The target was the chorismate mutase AroH.

Target sequence: MVRGIRGAITVEEDTPEAIHQATRELLLKMLEANGIQSYEELAAVIFTVTEDLTSAFPAEAARQIGMHRVPLLSAREVPVPGSLPRVIRVLALWNTDTPQDRVRHVYLREAVRLRPDLESAQ

Starting nanobody (VHH), numbered sequentially along the chain: QLQLVESGGGLVQAGGSLRLSCTASGFTTVMGWFRQGPGKEREFVASIHVFAGKTYYADSVKGRFTISRDNAKNTLYLQMNSLKSEDTAVYYCATQDPLFPNRQINGGYVYWGKGTRVTVSS

A model of the two together, with the target as the first chain:
């Protein structure tokens, strides 16, 4: 069975190190929160970045923490006016028997503002 | 505050075997074993990446020592076979900082156990 894990984090500035560090932090927290024990459990990881982040691919951060066999895609986020700036979003596709309501979605830094509809979110 | 607790040290005759264990109190990504012999500097023995499963060994122990991990118990093992007197040392369990995988100090190992003594008699 496949579940989607959502993640989001804000970045302090548009630099490769800031983008990579924020993405590493988010990915590691997503692994921890869901009890993922091997990258073999991940079918794919999809990243989006807001238009104000241009200096690096967030997918490179996944390679920096050893996700060499996991398919990765980086893409541009939909540019809705007034939306939160400098956001990296992640959708991880997870092979698991975990029920949909026990998947732990992760929102870090100012991206906590993106989850007002998750009344019981962790 | 991550805690690492080693066990399994003791006195063993040359040619014998011993298994060391290290239990971690929290989330880890790269774990390793180091040792410090009498009058020597601390040296790398072996490491494992928890999620990628990749292992590395110092040349001096390759083929004799095996590193492994039980992810469910969050426990690192070192199986030591064909022990020699030069393997006499205090053995330390350590883990890297997952957010900063570039290792400028101690190979990036930031959390250390107190060590377990192994004495190999002739």
């Amino acid at each position: 069975m496949v579940r989607g894990i959502r993640g989001a984090i804000t970045v302090e500035e548009d630099t490769p190190e800031a983008i990579h560090q924020a993405t590493r932090e988010l990915l590691l927290k997503m692994l921890e929160a869901n009890g993922i024990q091997s990258y073999e459990e991940l079918a794919a990881v999809i990243f989006t970045v807001t238009e104000d982040l241009t200096s690096a691919f967030p997918a490179e951060a996944a390679r920096q923490i050893g996700m060499h066999r996991v398919p990765l895609l980086s893409a541009r986020e939909v540019p809705v006016p007034g939306s939160l700036p400098r956001v990296i979003r992640v959708l991880a596709l997870w092979n698991t028997d975990t029920p949909q309501d026990r998947v732990r979605h992760v929102y870090l830094r100012e991206a906590v503002r993106l989850r007002p509809d998750l009344e019981s979110a962790q | 505050q991550l805690q690492l607790v080693e066990s399994g040290g003791g006195l063993v005759q040359a040619g014998g075997s011993l298994r060391l264990s290290c239990t971690a109190s929290g989330f880890t990504t790269v774990m390793g074993w180091f040792r410090q012999g009498p009058g020597k500097e601390r040296e790398f023995v072996a490491s494992i990446h928890v999620f990628a499963g990749k292992t590395y060994y110092a040349d001096s122990v390759k083929g004799r020592f095996t590193i492994s991990r039980d992810n469910a118990k969050n426990t690192l093992y070192l199986q030591m076979n064909s022990l020699k007197s030069e393997d006499t040392a205090v053995y330390y369990c350590a883990t890297q900082d997952p957010l900063f995988p570039n290792r400028q100090i101690n190979g990036g190992y930031v959390y250390w156990g107190k060590g377990t003594r192994v004495t190999v008699s002739s």

All structures and outcomes here are computed predictions, not laboratory measurements.

## Variant 1: F51T

In the starting design, the first baseline, binder F51 lay against target L31, I36, Q37, S38 and Y39 and shared a backbone-to-backbone hydrogen bond with Y39. F51T scored below the baseline and was dropped. The variant could not be placed reliably on the target; a small, polar threonine may have covered this partly hydrophobic patch poorly.

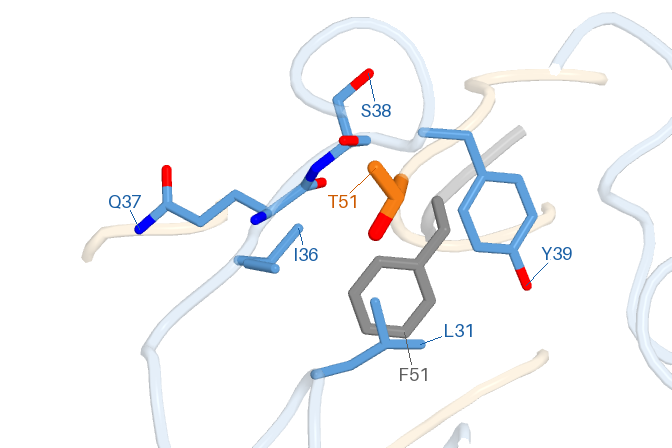
F51T overlaid on the baseline pose near target L31, I36, Q37, S38 and Y39, with the old side chain gray, the new one orange and target residues blue. These views use one predicted model apiece and draw its polar contacts as dashes; the discussion ignores those that don't recur across predictions.

## Variant 2: P98I

Binder P98 rested on L28, in a target helix. With isoleucine there, the design was expected to be a weaker binder, so proline stayed. The binding geometry was uncertain, possibly because the loop relied on proline's ring to restrict its backbone.

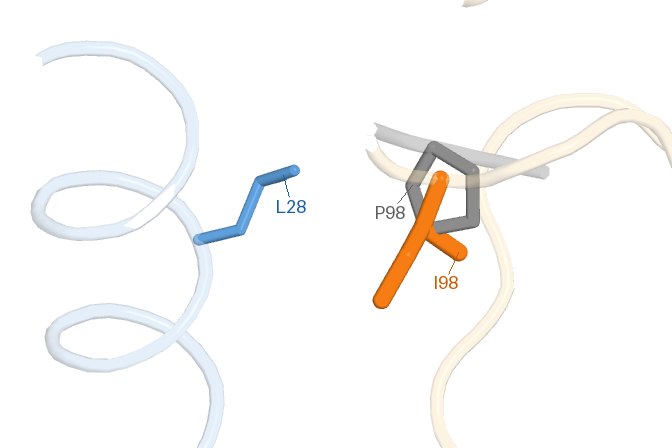
P98I beside target L28.

## Variant 3: F27Y + H49W

Binder F27 touched target L28 and E32, while binder H49 met target Y39 and hydrogen-bonded to the backbone of target I65. The pair scored below the baseline and was set aside. No dependable pose emerged. The added hydroxyl or the bulkier tryptophan could have been responsible, but their effects were not separated.

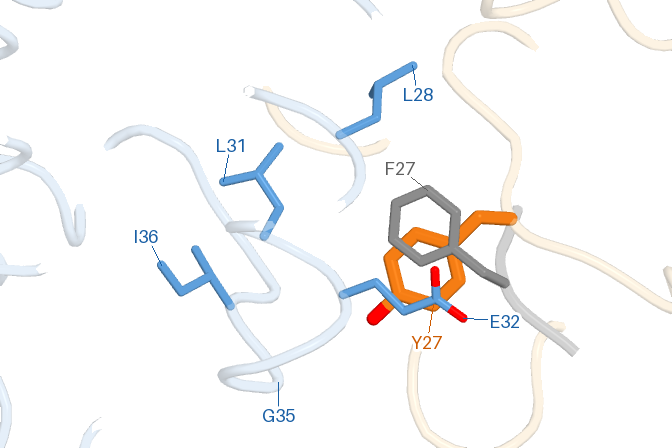
F27Y among target L28, L31, E32, G35 and I36.

## Variant 4: L99T

Binder L99 leaned on target E25 and L28, and its backbone hydrogen-bonded to target R24. Threonine was expected to give a weaker binder and was not kept. Its contacts were unresolved, though a shorter side chain might reach less of the helix surface.

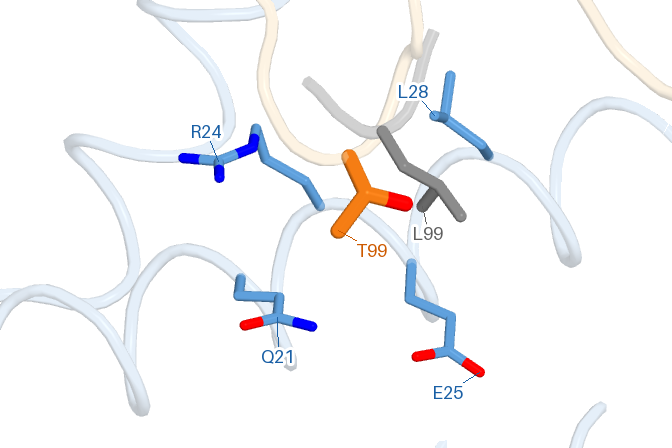
L99T with target Q21, R24, E25 and L28.

## Variant 5: P101Y

Binder P101 sat against target R24. The tyrosine variant scored below the baseline, which stood. Its placement was doubtful, and losing proline's rigidity may have unsettled the loop.

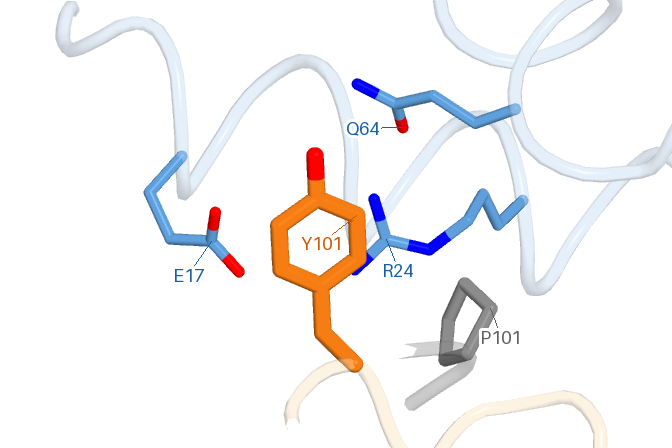
P101Y superimposed on the baseline pose, with target E17, R24 and Q64.

## Variant 6: F27H

This change replaced only binder F27, the neighbor of target L28 and E32. A weaker binder was expected, and phenylalanine remained. The prediction settled on no clear arrangement. Histidine is aromatic but more polar, which probably suited the target leucine less well.

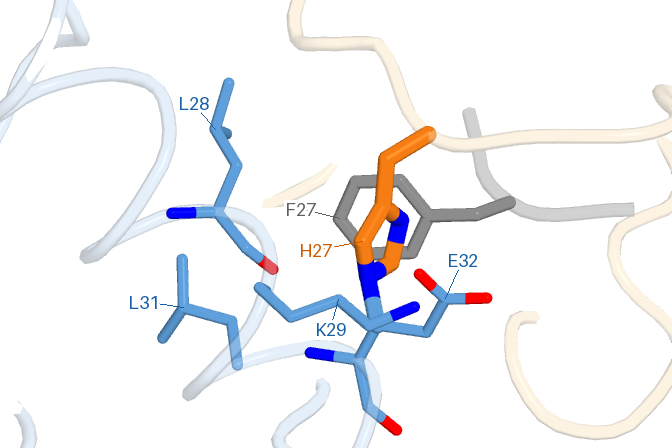
F27H near target L28, K29, L31 and E32.

## Variant 7: F100H

Binder F100 contacted Q21 on a target helix. F100H scored below the baseline and was discarded. With no trustworthy pose, the cause stayed open; the phenyl ring may have covered that glutamine better or supported the binder's own loop.

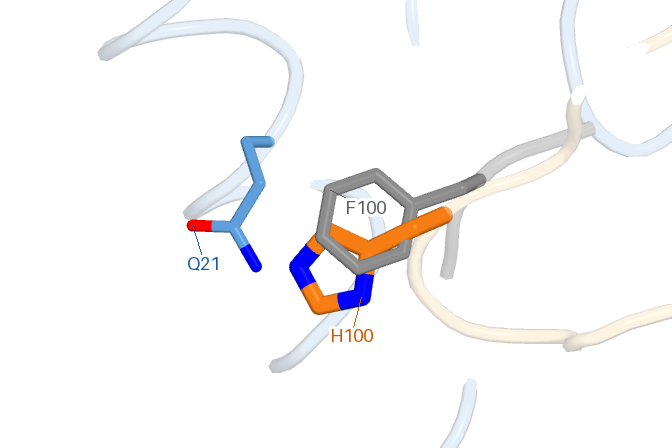
F100H next to target Q21.

## Variant 8: F51L

Leucine replaced binder F51, which spanned target L31 and I36 through Y39. This variant scored far above the baseline and took its place. L51 touched only target Q37 and Y39 and retained the backbone hydrogen bond to Y39. Broader contact therefore did not explain the gain. Leucine perhaps fitted more easily than a rigid ring while supplying hydrophobic bulk that threonine lacked.

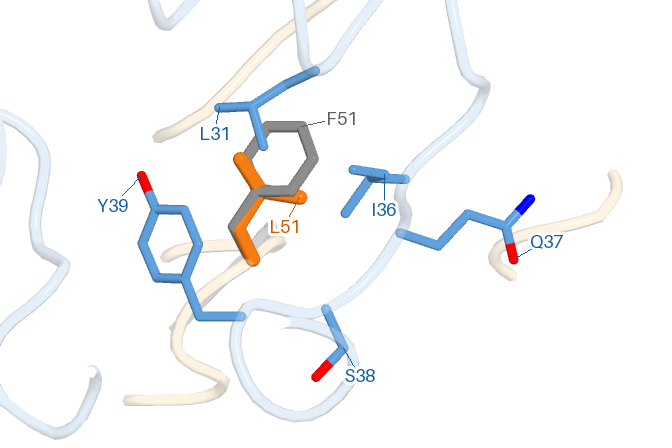
F51L with target L31, I36, Q37, S38 and Y39.

## Variant 9: V50Q + L99G

Binder V50 only grazed target Q37, whereas binder L99 engaged target R24, E25 and L28. Together the changes were expected to give a much weaker binder, and neither was kept. The complex was not predicted with confidence. Glycine removes the side chain and loosens the backbone, a plausible cause, although V50Q may also have contributed.

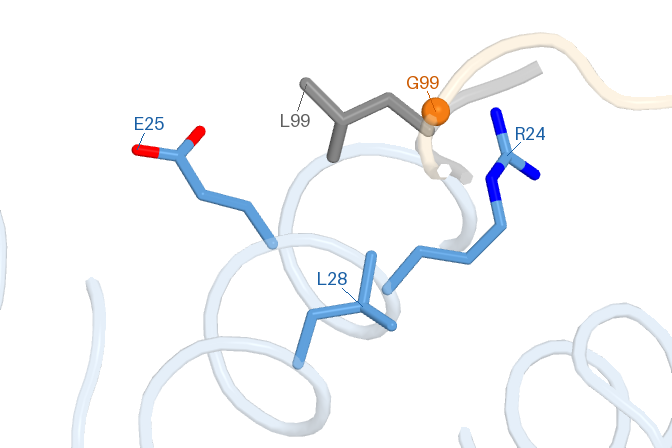
L99G overlaid on the baseline pose beside target R24, E25 and L28.

## Variant 10: K54D + Q104P

Neither K54 nor Q104 of the binder made consistent contact with the target. The pair scored above the baseline, and both changes were carried forward with F51L. D54 and P104 also lacked lasting contacts, so the interface gave no direct explanation. Altered charge or a stiffer loop might have helped, but neither change was tested alone.

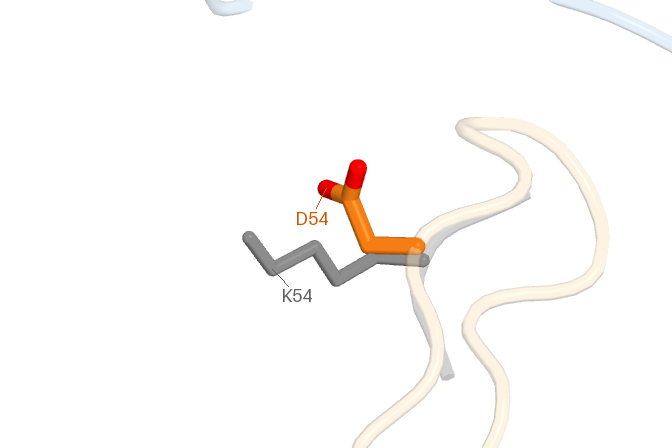
K54D, with no target residue near enough to draw.

## Variant 11: L51A + A52P

Binder L51 and A52 both lay against target Y39, with L51 also touching target Q37 and hydrogen-bonding to the Y39 backbone. This combination scored far below the baseline and was rejected. It yielded no reliable pose. Alanine may have been too small, or proline may have distorted the backbone beside the hydrogen bond.

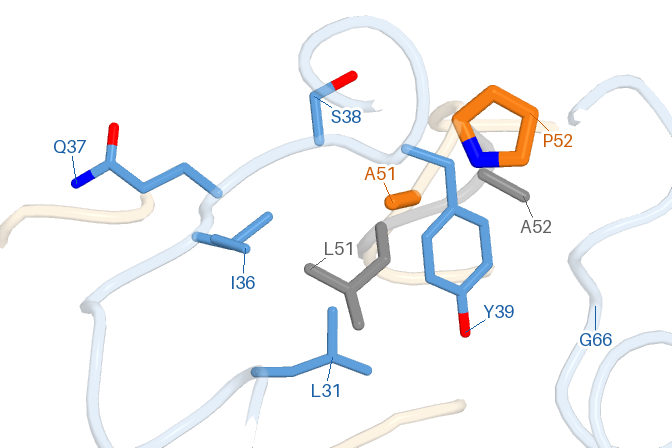
L51A + A52P placed on the baseline pose, with target L31, I36, Q37, S38, Y39 and G66.

## Variant 12: P98I

P98I was tried on the updated baseline, where binder P98 still met target L28. It was again expected to be a weaker binder and was left out. This time the contacts were resolved: I98 touched target L28 and also I65. The extra reach brought no net benefit, consistent with proline mattering for loop shape.

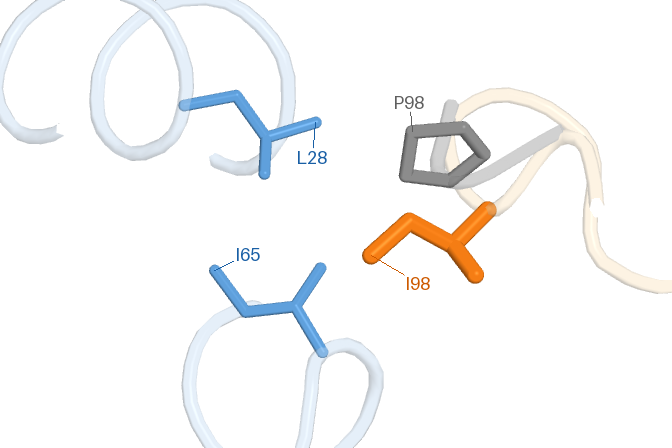
P98I with target L28 and I65.

## Variant 13: P101S

In this baseline, binder P101 contacted both R24 and Q64 of the target. Serine scored below it, so proline was retained. S101 merely brushed Q64 and no longer rested on R24. As tyrosine had also fared worse, proline's compact, rigid ring probably mattered more than size alone.

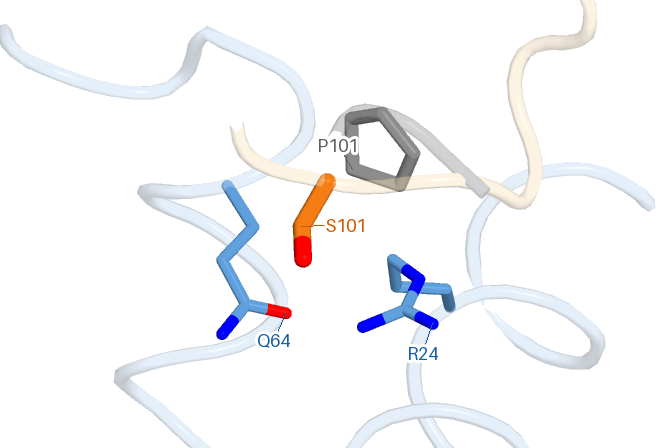
P101S near target R24 and Q64.

## Variant 14: F27S

Binder F27 now covered target L28, L31 and E32. The serine variant was expected to be a much weaker binder and went no further. Its position on the target was uncertain. Serine presumably left the two leucines uncovered, in line with the earlier loss from polar histidine.

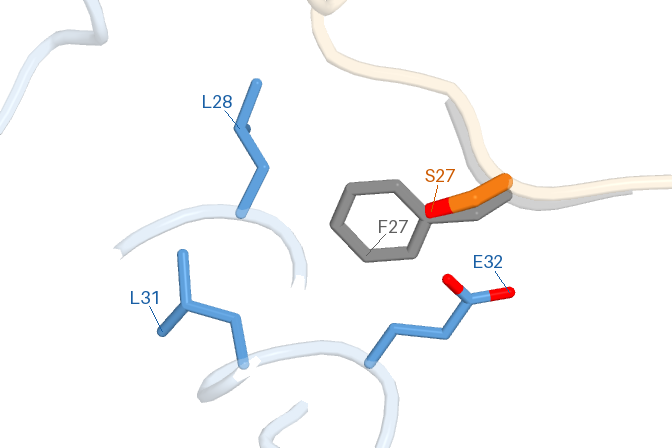
F27S superimposed on the baseline pose, with target L28, L31 and E32.

## Variant 15: L99W

Binder L99 lay along target R24, E25 and L28, with its backbone hydrogen-bonded to R24. Tryptophan scored far below the baseline and was not adopted. W99 touched target L28 and K29, but the R24 and E25 contacts disappeared, including the hydrogen bond. Binder P98 also lost target L28, suggesting that the large ring displaced the loop.

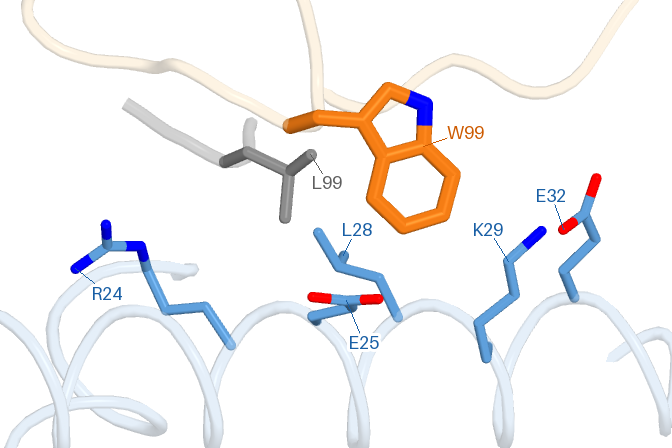
L99W among target R24, E25, L28, K29 and E32.

## Variant 16: I105G

Binder I105 had no persistent partner on the target. I105G was expected to be a stronger binder and became the baseline. G105 had no regular partner either, so the contacts did not explain the gain. Glycine may have let the loop adopt a more favorable conformation.

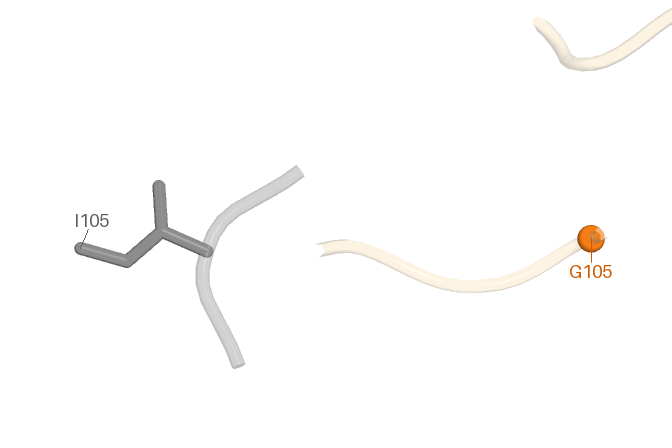
I105G, with the previous binder overlaid on the new pose and no target residue close enough to show.

## Final design

The best design carried F51L + K54D + Q104P + I105G. It scored far above the start, and its interface was predicted with confidence.

Final sequence: QLQLVESGGGLVQAGGSLRLSCTASGFTTVMGWFRQGPGKEREFVASIHVLAGDTYYADSVKGRFTISRDNAKNTLYLQMNSLKSEDTAVYYCATQDPLFPNRPGNGGYVYWGKGTRVTVSS

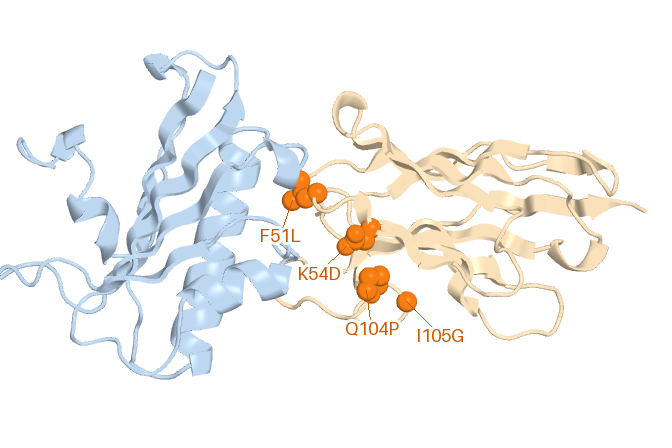
The whole final complex, with the target pale blue, the binder pale orange and side chains that differ from the start as orange spheres.

## What the predictions favored

Around target Q37 and Y39, the predictions favored a medium-sized hydrophobic residue at binder position 51: leucine did better than phenylalanine, and threonine did worse. Its backbone hydrogen-bonded to target Y39, which binder H49 and A52 also touched. Binder H49 and N71 added hydrogen bonds to the target backbone at I65 and Q37, respectively. H49 and A52 were changed only in pairs and N71 never, so their individual requirements remained open.

The target's helical surface around R24 and L28 was best matched by a nonpolar aromatic ring at binder position 27, leucine at 99 and prolines at 98 and 101. Phenylalanine was preferred to histidine at binder position 100, although it was not among the final contacts.

The predictions argued against polar replacements at binder positions 27, 51 and 99, a bulky ring at 99, and replacing either contacting proline. They also favored K54D + Q104P and I105G, so binder positions without steady target contact were worth varying while the contacting residues were preserved.